# Designing a minibinder against DnaC

The target is the DNA replication protein DnaC from Calderihabitans maritimus.

Target sequence: MVLERRMTAAGIPQEFWDADLERIDPSIEAFIVDKENNRDIPVDLRVFGREYVSKIKELRSRGGGVFVQGKVDCGKTYFACAILKEALGDGWSGAFYTVEQYLDALKTAYEDEQTKIRLRQQREKAQIWVMDDLGAEYLGSDDKWALARLDDFFRWADSQRRLVIVTTNILSKEVLTERYHQRIVSIFKKYINTFINHPTGFRAKQGQTTLNLFLKDANKYP

Starting binder sequence: MSREEREQREFERKKGYYVGILREARRRGLLSDLMERIYYRLEDAENAETLDNYVALGKKVLRREL

This is the structural model for those sequences.
């Protein structure tokens, strides 16, 4: 009842109201970037999520967040919503948007005073944000306006030390940089960089001569 | 040529070799989602330590998949 009201106010889609860190599919393989040692390390998403939530008070002193990469349907949104839901249950204020929904809300706010007031209050109060599905938004003829609004959001969140969970199916830094301002991409470098790999049944073509070359030492081709 | 210049040249050669293999494999649709991530981490690598770590991970993943 209180939690459902908080999830409604934060904007968590009802399909994710039952999101639970303990229910994350154990077959999901996940990694975080160990920036100190320049490598990916395997992690249990359940443990990582619980540790992240337990440290929100500490993490707020620096800002930042989690940048979650993975292909469509790999569990990124579920993971982000599970974190947000648990944070709401612990008494933190939060907000959930897909990037497209956020941009739509900003457009609506030009004409609707209640939407404008709600967005202002969220910026003042929400301590943790989910910005879901970065890269899926339609930009069209509004692309300069949309990019400026996203630049404003991520720079505001960075300067105000708000915690942001971003999900995306964009794996390429080059694609991110081509689509978004370099400054936004640089802010994501401050985040805990995560990759989620859900098994999909791919394995049919393992044995190709091209991939076997990767297993050889570079110096072994005279 | 200085020690630093030799090391940079070797890094560029090694990076070009491994990235090239995975770029062609990706073009042909042969990469798993995890190998595609490793491809992008290799492509973004700016130093030998990063490159070596992701080459090693890539070999480990491929041995599992092949």
């Amino acid at each position: 009842m209180v939690l459902e009201r908080r999830m409604t106010a934060a904007g968590i889609p009802q399909e994710f109201w039952d999101a639970d860190l303990e229910r994350i599919d154990p077959s999901i393989e996940a990694f975080i970037v160990d920036k100190e040692n320049n490598r990916d390390i395997p992690v249990d998403l359940r443990v990582f999520g619980r540790e992240y939530v337990s440290k929100i008070k500490e993490l707020r002193s620096r800002g930042g967040g989690v940048f979650v990469q993975g292909k469509v349907d790999c569990g990124k949104t579920y993971f982000a919503c599970a974190i947000l839901k648990e944070a709401l249950g612990d008494g933190w204020s939060g907000a959930f948007y897909t990037v497209e929904q956020y941009l739509d809300a900003l457009k609506t706010a030009y004409e609707d005073e209640q939407t404008k007031i709600r967005l202002r209050q969220q910026r003042e109060k929400a301590q943790i944000w989910v910005m879901d599905d970065l890269g899926a938004e339609y930009l069209g003829s509004d692309d300069k306006w949309a990019l400026a609004r996203l630049d404003d959001f991520f720079r505001w969140a960075d300067s105000q030390r708000r915690l942001v969970i971003v999900t995306t199916n964009i794996l390429s830094k080059e694609v991110l940089t081509e689509r978004y301002h370099q400054r936004i991409v640089s802010i994501f470098k401050k985040y805990i960089n995560t990759f989620i790999n859900h098994p999909t049944g791919f394995r049919a073509k393992q044995g190709q001569t091209t991939l076997n070359l990767f297993l050889k030492d570079a110096n072994k081709y005279p | 040529m200085s020690r630093e210049e030799r090391e940079q040249r070797e890094f560029e050669r090694k990076k070009g070799y491994y990235v090239g293999i995975l770029r062609e494999a990706r073009r042909r649709g042969l990469l798993s989602d995890l190998m595609e991530r490793i491809y992008y981490r290799l492509e973004d690598a700016e130093n030998a330590e990063t490159l070596d770590n992701y080459v090693a991970l890539g070999k480990k993943v491929l041995r599992r998949e092949l």

All structures and binding effects described here are predicted by computation rather than measured at the bench.

## Around the target's Phe214

The starting design serves as the baseline, and the first variant carries the swap V55I. The binder's Val55, in helix 3, rests against the target's Phe214. Predicted binding is essentially unchanged, so valine stays. Isoleucine meets the same ring, and its extra carbon apparently finds nothing useful to add.

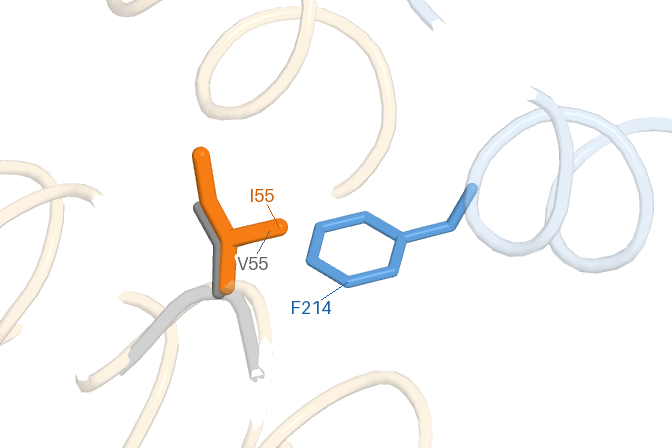
V55I beside the target's Phe214, with the old side chain in gray, the new one in orange and the target in blue. In every panel, a dashed line is a polar contact in that particular model; the description keeps to bonds found in a majority of the models.

The next variant is Y18K+G58A. In binder helix 1, Tyr18 lies against the target's Phe214 and Ala218, while Gly58 in helix 3 only grazes Phe214. Predicted binding is improved, and both swaps enter the baseline. Lys18 forms a salt bridge with the target's Asp217, and Ala58 sets its methyl group against Phe214. Alanine also generally stabilizes a helix better than glycine does. Either swap could account for the gain, since neither is tested alone.

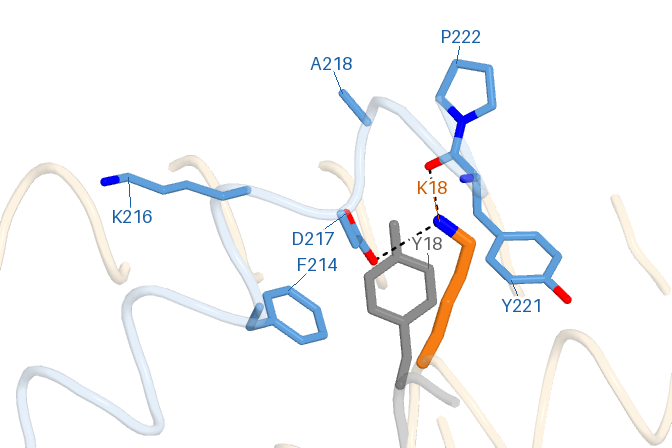
Y18K among the target's Phe214, Lys216, Asp217, Ala218 and Tyr221.

## Along the binder's helices and loops

Y40M replaces a tyrosine in binder helix 2 that leans on the target's Leu171 and Ser172. The result is a large predicted loss, and the baseline stands. The model cannot place this variant reliably, so there are no new contacts to read. A flexible methionine may be a poor substitute for the broad, rigid face of a ring.

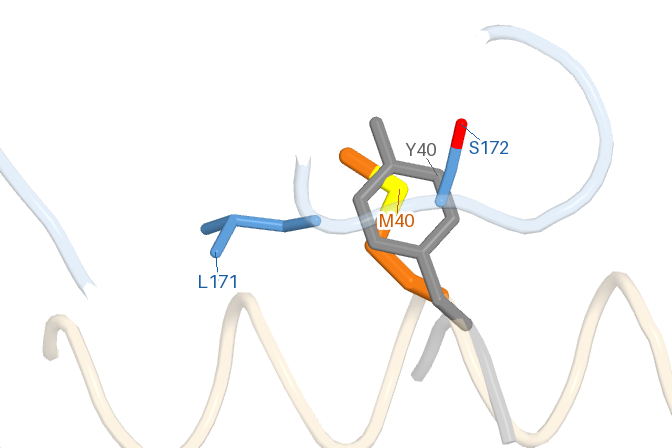
Y40M next to the target's Leu171 and Ser172.

E49T+E65W alters both ends of binder helix 3. Glu49 just brushes the target's Asn37 and Asn38, and Glu65 has similarly faint contact with the target's Phe202 and Ala204. Predicted binding is much weaker, and the pair is dropped. No dependable structure of the complex emerges. Tryptophan may be too bulky here, or the lost charges may matter, but the effects cannot be separated.

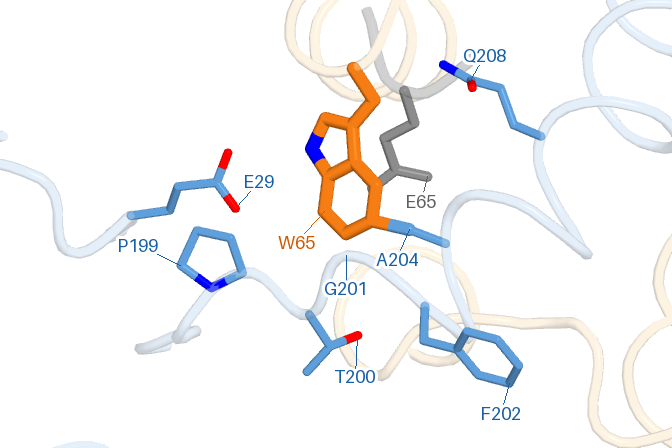
E65W near the target's Glu29, Phe202, Ala204 and Gln208.

In A25E+L66F, the binder's Ala25 in helix 1 lies at the fringe of the target's Thr210 and Leu211, and its terminal Leu66 sits against Leu211. By the model, this variant is far less likely to bind, and it is set aside. Its placement is uncertain. A charge beside a hydrophobic patch could be costly, as could a ring in a space suited to leucine.

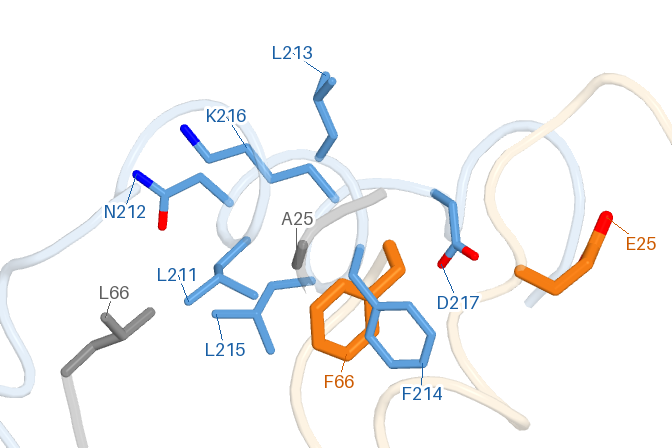
A25E+L66F laid onto the earlier design's pose, along the target's Leu211 to Asp217.

A58V enlarges the binder alanine that touches the target's Phe214. Predicted binding is sharply reduced, so alanine remains. The model offers no trustworthy pose. Valine branches close to the backbone and favors helices less than alanine does, so crowding or helix strain is plausible.

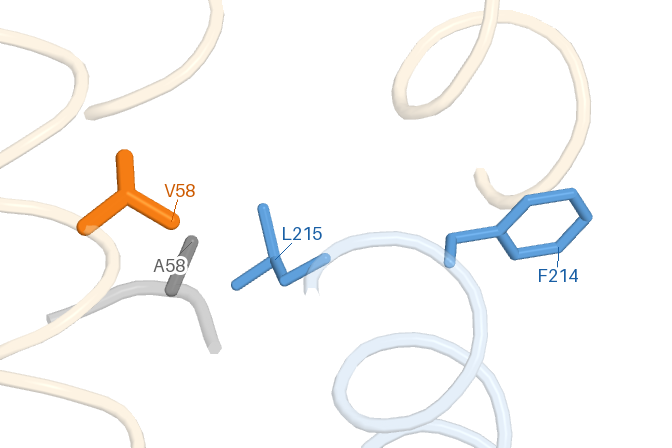
A58V with the target's Phe214 and Leu215.

S32Y changes the loop before binder helix 2, where serine contacts the target's Phe202. A large predicted loss follows, and serine is retained. The variant has no well-defined position on the target. Neighboring aromatic rings can stack, but this loop may lack room for one.

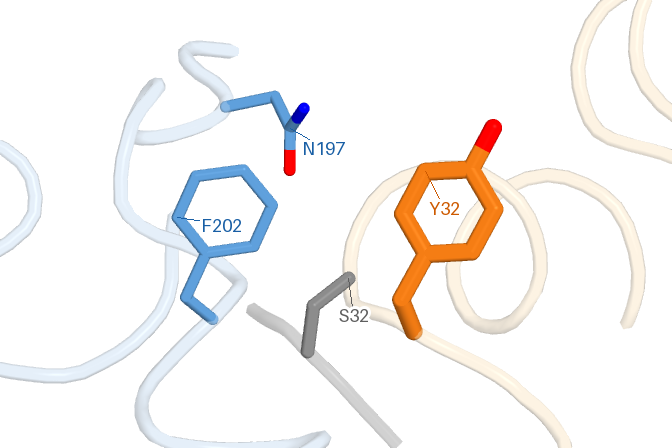
S32Y near the target's Asn197 and Phe202.

## The target's strands and neighboring loops

L34F+R41K makes two swaps in binder helix 2. Leu34 nestles against the target's Phe31 and Phe195, whereas Arg41 scarcely reaches the target's Val33 and Asp40. Predicted binding is far weaker, and neither swap is kept. With no reliable complex to inspect, one can only suspect that phenylalanine fits poorly against the target's rings. The shorter reach of lysine may also contribute.

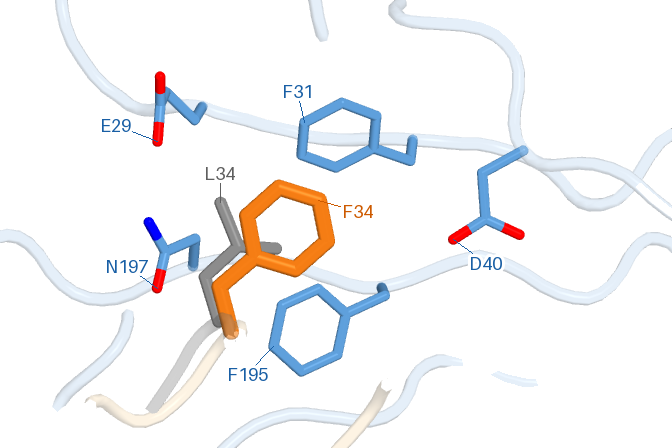
L34F among the target's Glu29, Phe31, Asp40 and Phe195.

R37Y replaces an arginine in binder helix 2 that forms a salt bridge with the target's Asp40, hydrogen bonds to its Gln69 and lies against its Phe195. The swap brings a predicted gain and joins the baseline. Tyr37 hydrogen bonds to Asp40 and presses against both Asp40 and Phe195. Its rigid ring and hydroxyl seem to suit this partly aromatic, partly polar surface well enough to outweigh the lost interactions. Elsewhere, the binder's Lys18 trades its salt bridge for a hydrogen bond to the backbone of the target's Lys216.

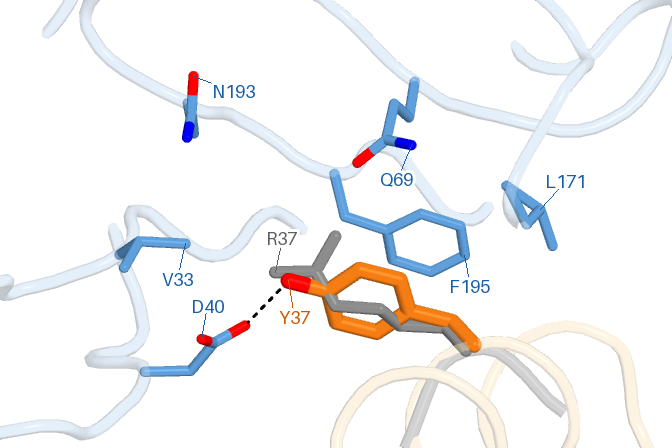
R37Y with the target's Val33, Asp40, Gln69 and Phe195.

D33E lengthens an acidic side chain in binder helix 2 that touches the target's Lys71. Predicted binding is about the same, and the baseline keeps aspartate. Glutamate also touches Lys71 without forming a salt bridge, so the added reach seems to offer little.

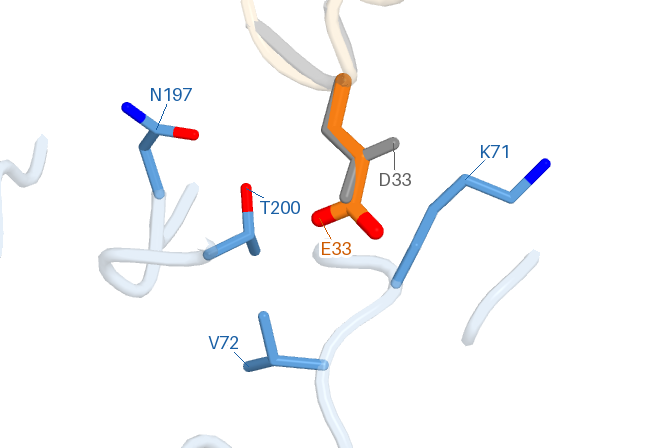
D33E near the target's Lys71, Val72, Asn197 and Thr200.

L34K+E65I revisits the binder's Leu34, seated on the target's Phe31 and Phe195, and its Glu65, at the edge of the target's Phe202. Predicted binding is greatly reduced, and the baseline holds. The model finds no convincing pose. Burying a lysine charge against aromatic rings is a likely cost, although the swap at position 65 could share the blame.

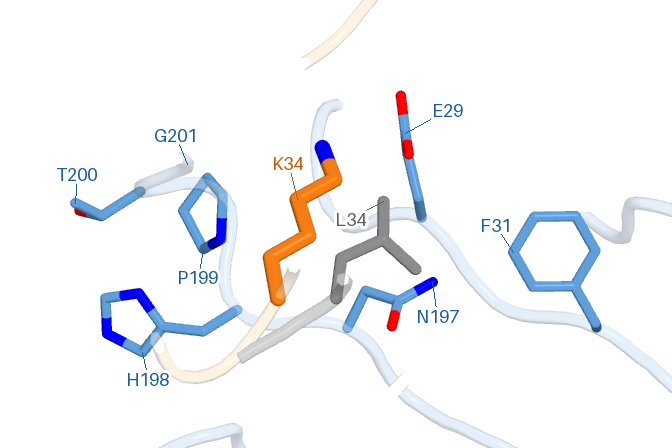
L34K near the target's Glu29, Phe31 and Asn197.

Y54K removes a tyrosine in binder helix 3 that lies across the target's Arg39 and Asp40 and hydrogen bonds to the latter. The model makes this variant much less likely to bind, so tyrosine stays. The new contacts cannot be assigned. Lysine could in principle pair with Asp40, but it gives up the ring's surface and may be repelled by Arg39.

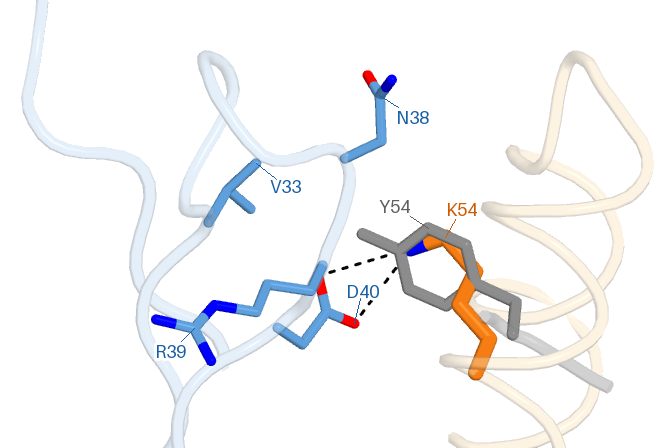
Y54K beside the target's Val33, Asn38, Arg39 and Asp40.

E36D+L42V shortens two side chains in binder helix 2. Glu36 forms a salt bridge with the target's Lys71, and Leu42 reaches the target's Phe214. The predicted loss is large, and both swaps are discarded. Asp36 preserves the salt bridge, but Val42 makes no consistent contact with the target. This points to lost packing at Phe214, though no variant isolates it.

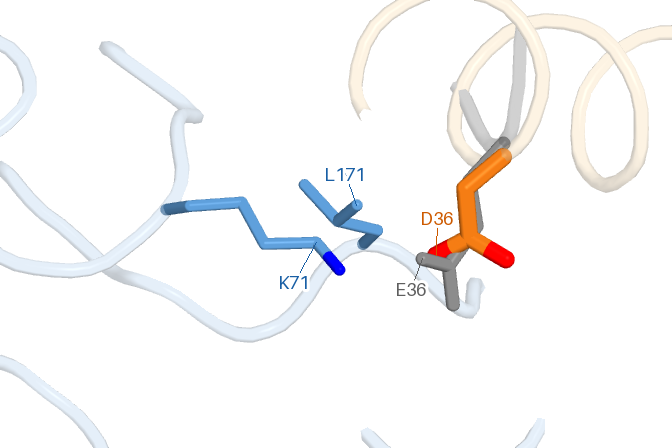
E36D with the target's Lys71 and Leu171.

L57F changes a leucine in binder helix 3 that only skims the target's Phe31 and Asp40. Predicted binding is stronger, and this variant becomes the baseline. Phe57 now rests against both residues. The larger ring probably fills space that leucine leaves open.

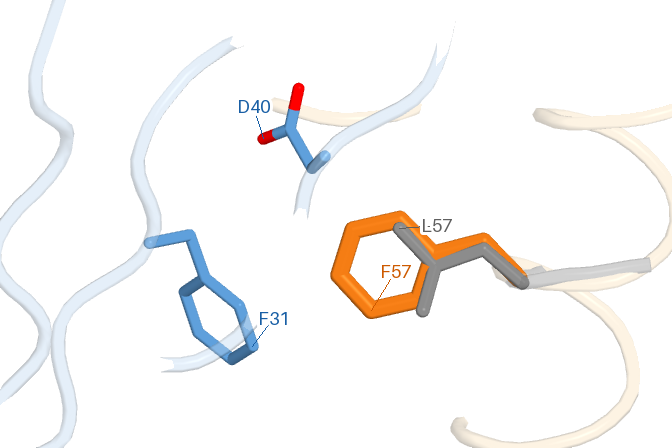
L57F beside the target's Phe31 and Asp40.

In D33N+R64F, the binder's Asp33 touches the target's Lys71, and its Arg64, in helix 3, forms a salt bridge with the target's Glu29. Predicted binding is much reduced, and the pair is not carried forward. Asn33 still meets Lys71, but the binder shifts, and Phe64 lies against the target's Asn212 and Leu215. The binder's Lys18 also loses its hold on the target's Phe214 and Lys216. The Arg64 salt bridge may help set the binder's orientation, although removing the charge at position 33 could matter too.

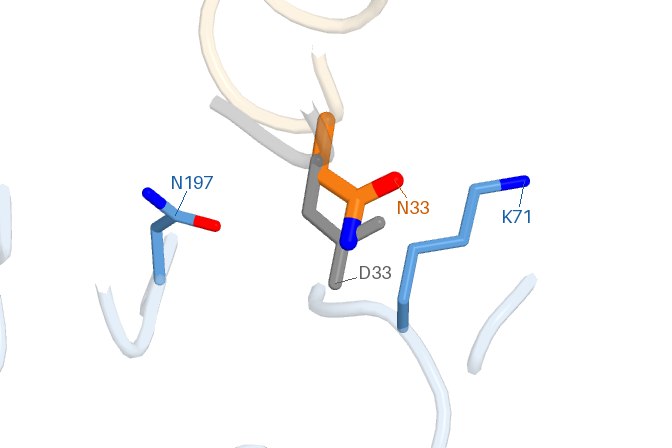
D33N near the target's Lys71 and Asn197.

## The target's C-terminal helix and tail

A58V comes up again, now on a baseline containing Tyr37 and Phe57, with the binder's Ala58 still against the target's Phe214. It gives a large predicted loss, and alanine is kept. This time the complex can be read, and Val58 does contact Phe214. However, the binder's Lys18 loses its hydrogen bond to the target's Lys216, its Ile21 leaves the target's Thr210, and its Arg41 switches from the target's Leu171 to Val33 and Asp40. The extra bulk seems to be accommodated at the expense of the surrounding fit.

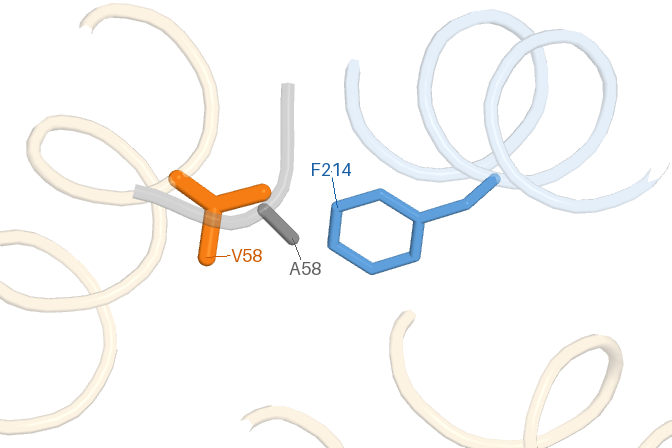
A58V next to the target's Phe214.

K14D+Y17K changes two residues of binder helix 1 that both lie against the target's Tyr221. Predicted binding is weaker, and the baseline is retained. Neither new side chain keeps a steady contact with the target, and the binder's Lys18 loses its contacts with the target's Phe214 and Lys216. The original pair probably helps hold the target's tail along helix 1, though the share of each is unknown.

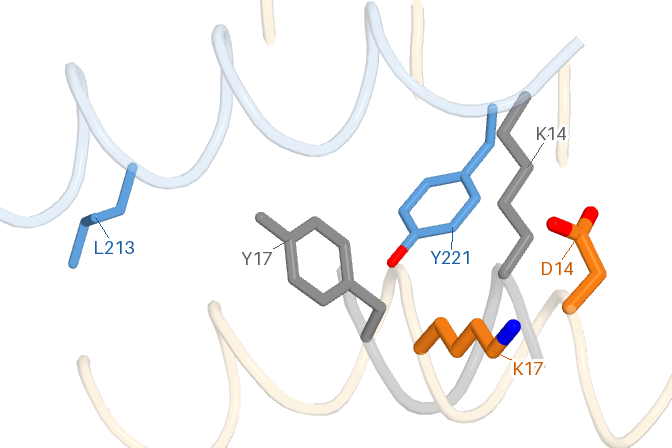
K14D+Y17K with the target's Leu213 and Tyr221.

## The whole interface

The best design overall carries Y18K+R37Y+L57F+G58A. Its predicted binding is far stronger than that of the starting design, and its interface is modelled with confidence.

Final binder sequence: MSREEREQREFERKKGYKVGILREARRRGLLSDLMEYIYYRLEDAENAETLDNYVAFAKKVLRREL

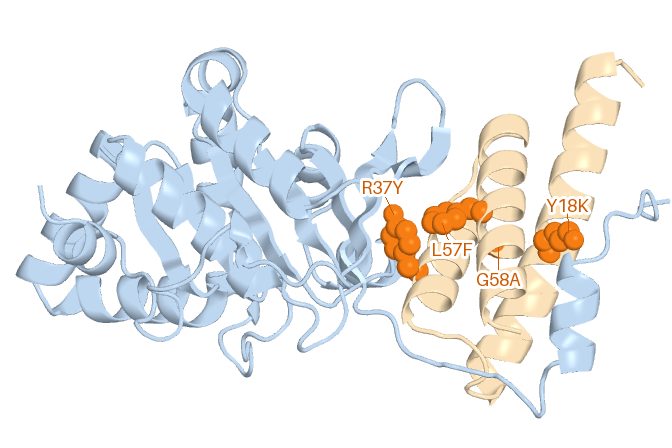
The final complex, with the target in pale blue, the binder in pale orange and the side chains that differ from the start as orange spheres.

The predictions favor a close hydrophobic fit around the target's Phe214, supplied by the binder's Ile21, Leu22, Leu42, Val55, Ala58 and Leu62. Position 55 accepts valine or isoleucine, whereas position 58 is best kept small. Along the target's tail, the favored binder has Lys14 and Tyr17 against the target's Tyr221, and Lys18 hydrogen bonding to the target's backbone.

On the target's strands, the predictions favor aromatic rings at binder positions 37, 54 and 57, each supported by a single swap: tyrosines that hydrogen bond to the target's Asp40, and a phenylalanine against its Phe31. Single swaps also support the binder's Tyr40 and small Ser32 against the neighboring target loops, with either acid acceptable at position 33. The case for the binder's Leu34 and Leu42, and for its Arg64 salt bridge, rests on paired swaps and is less certain.

The predictions argue against extra bulk at binder positions 32 and 58, against flexible chains in place of the rings at 40 and 54, and, more tentatively, against new charges beside the target's hydrophobic patches.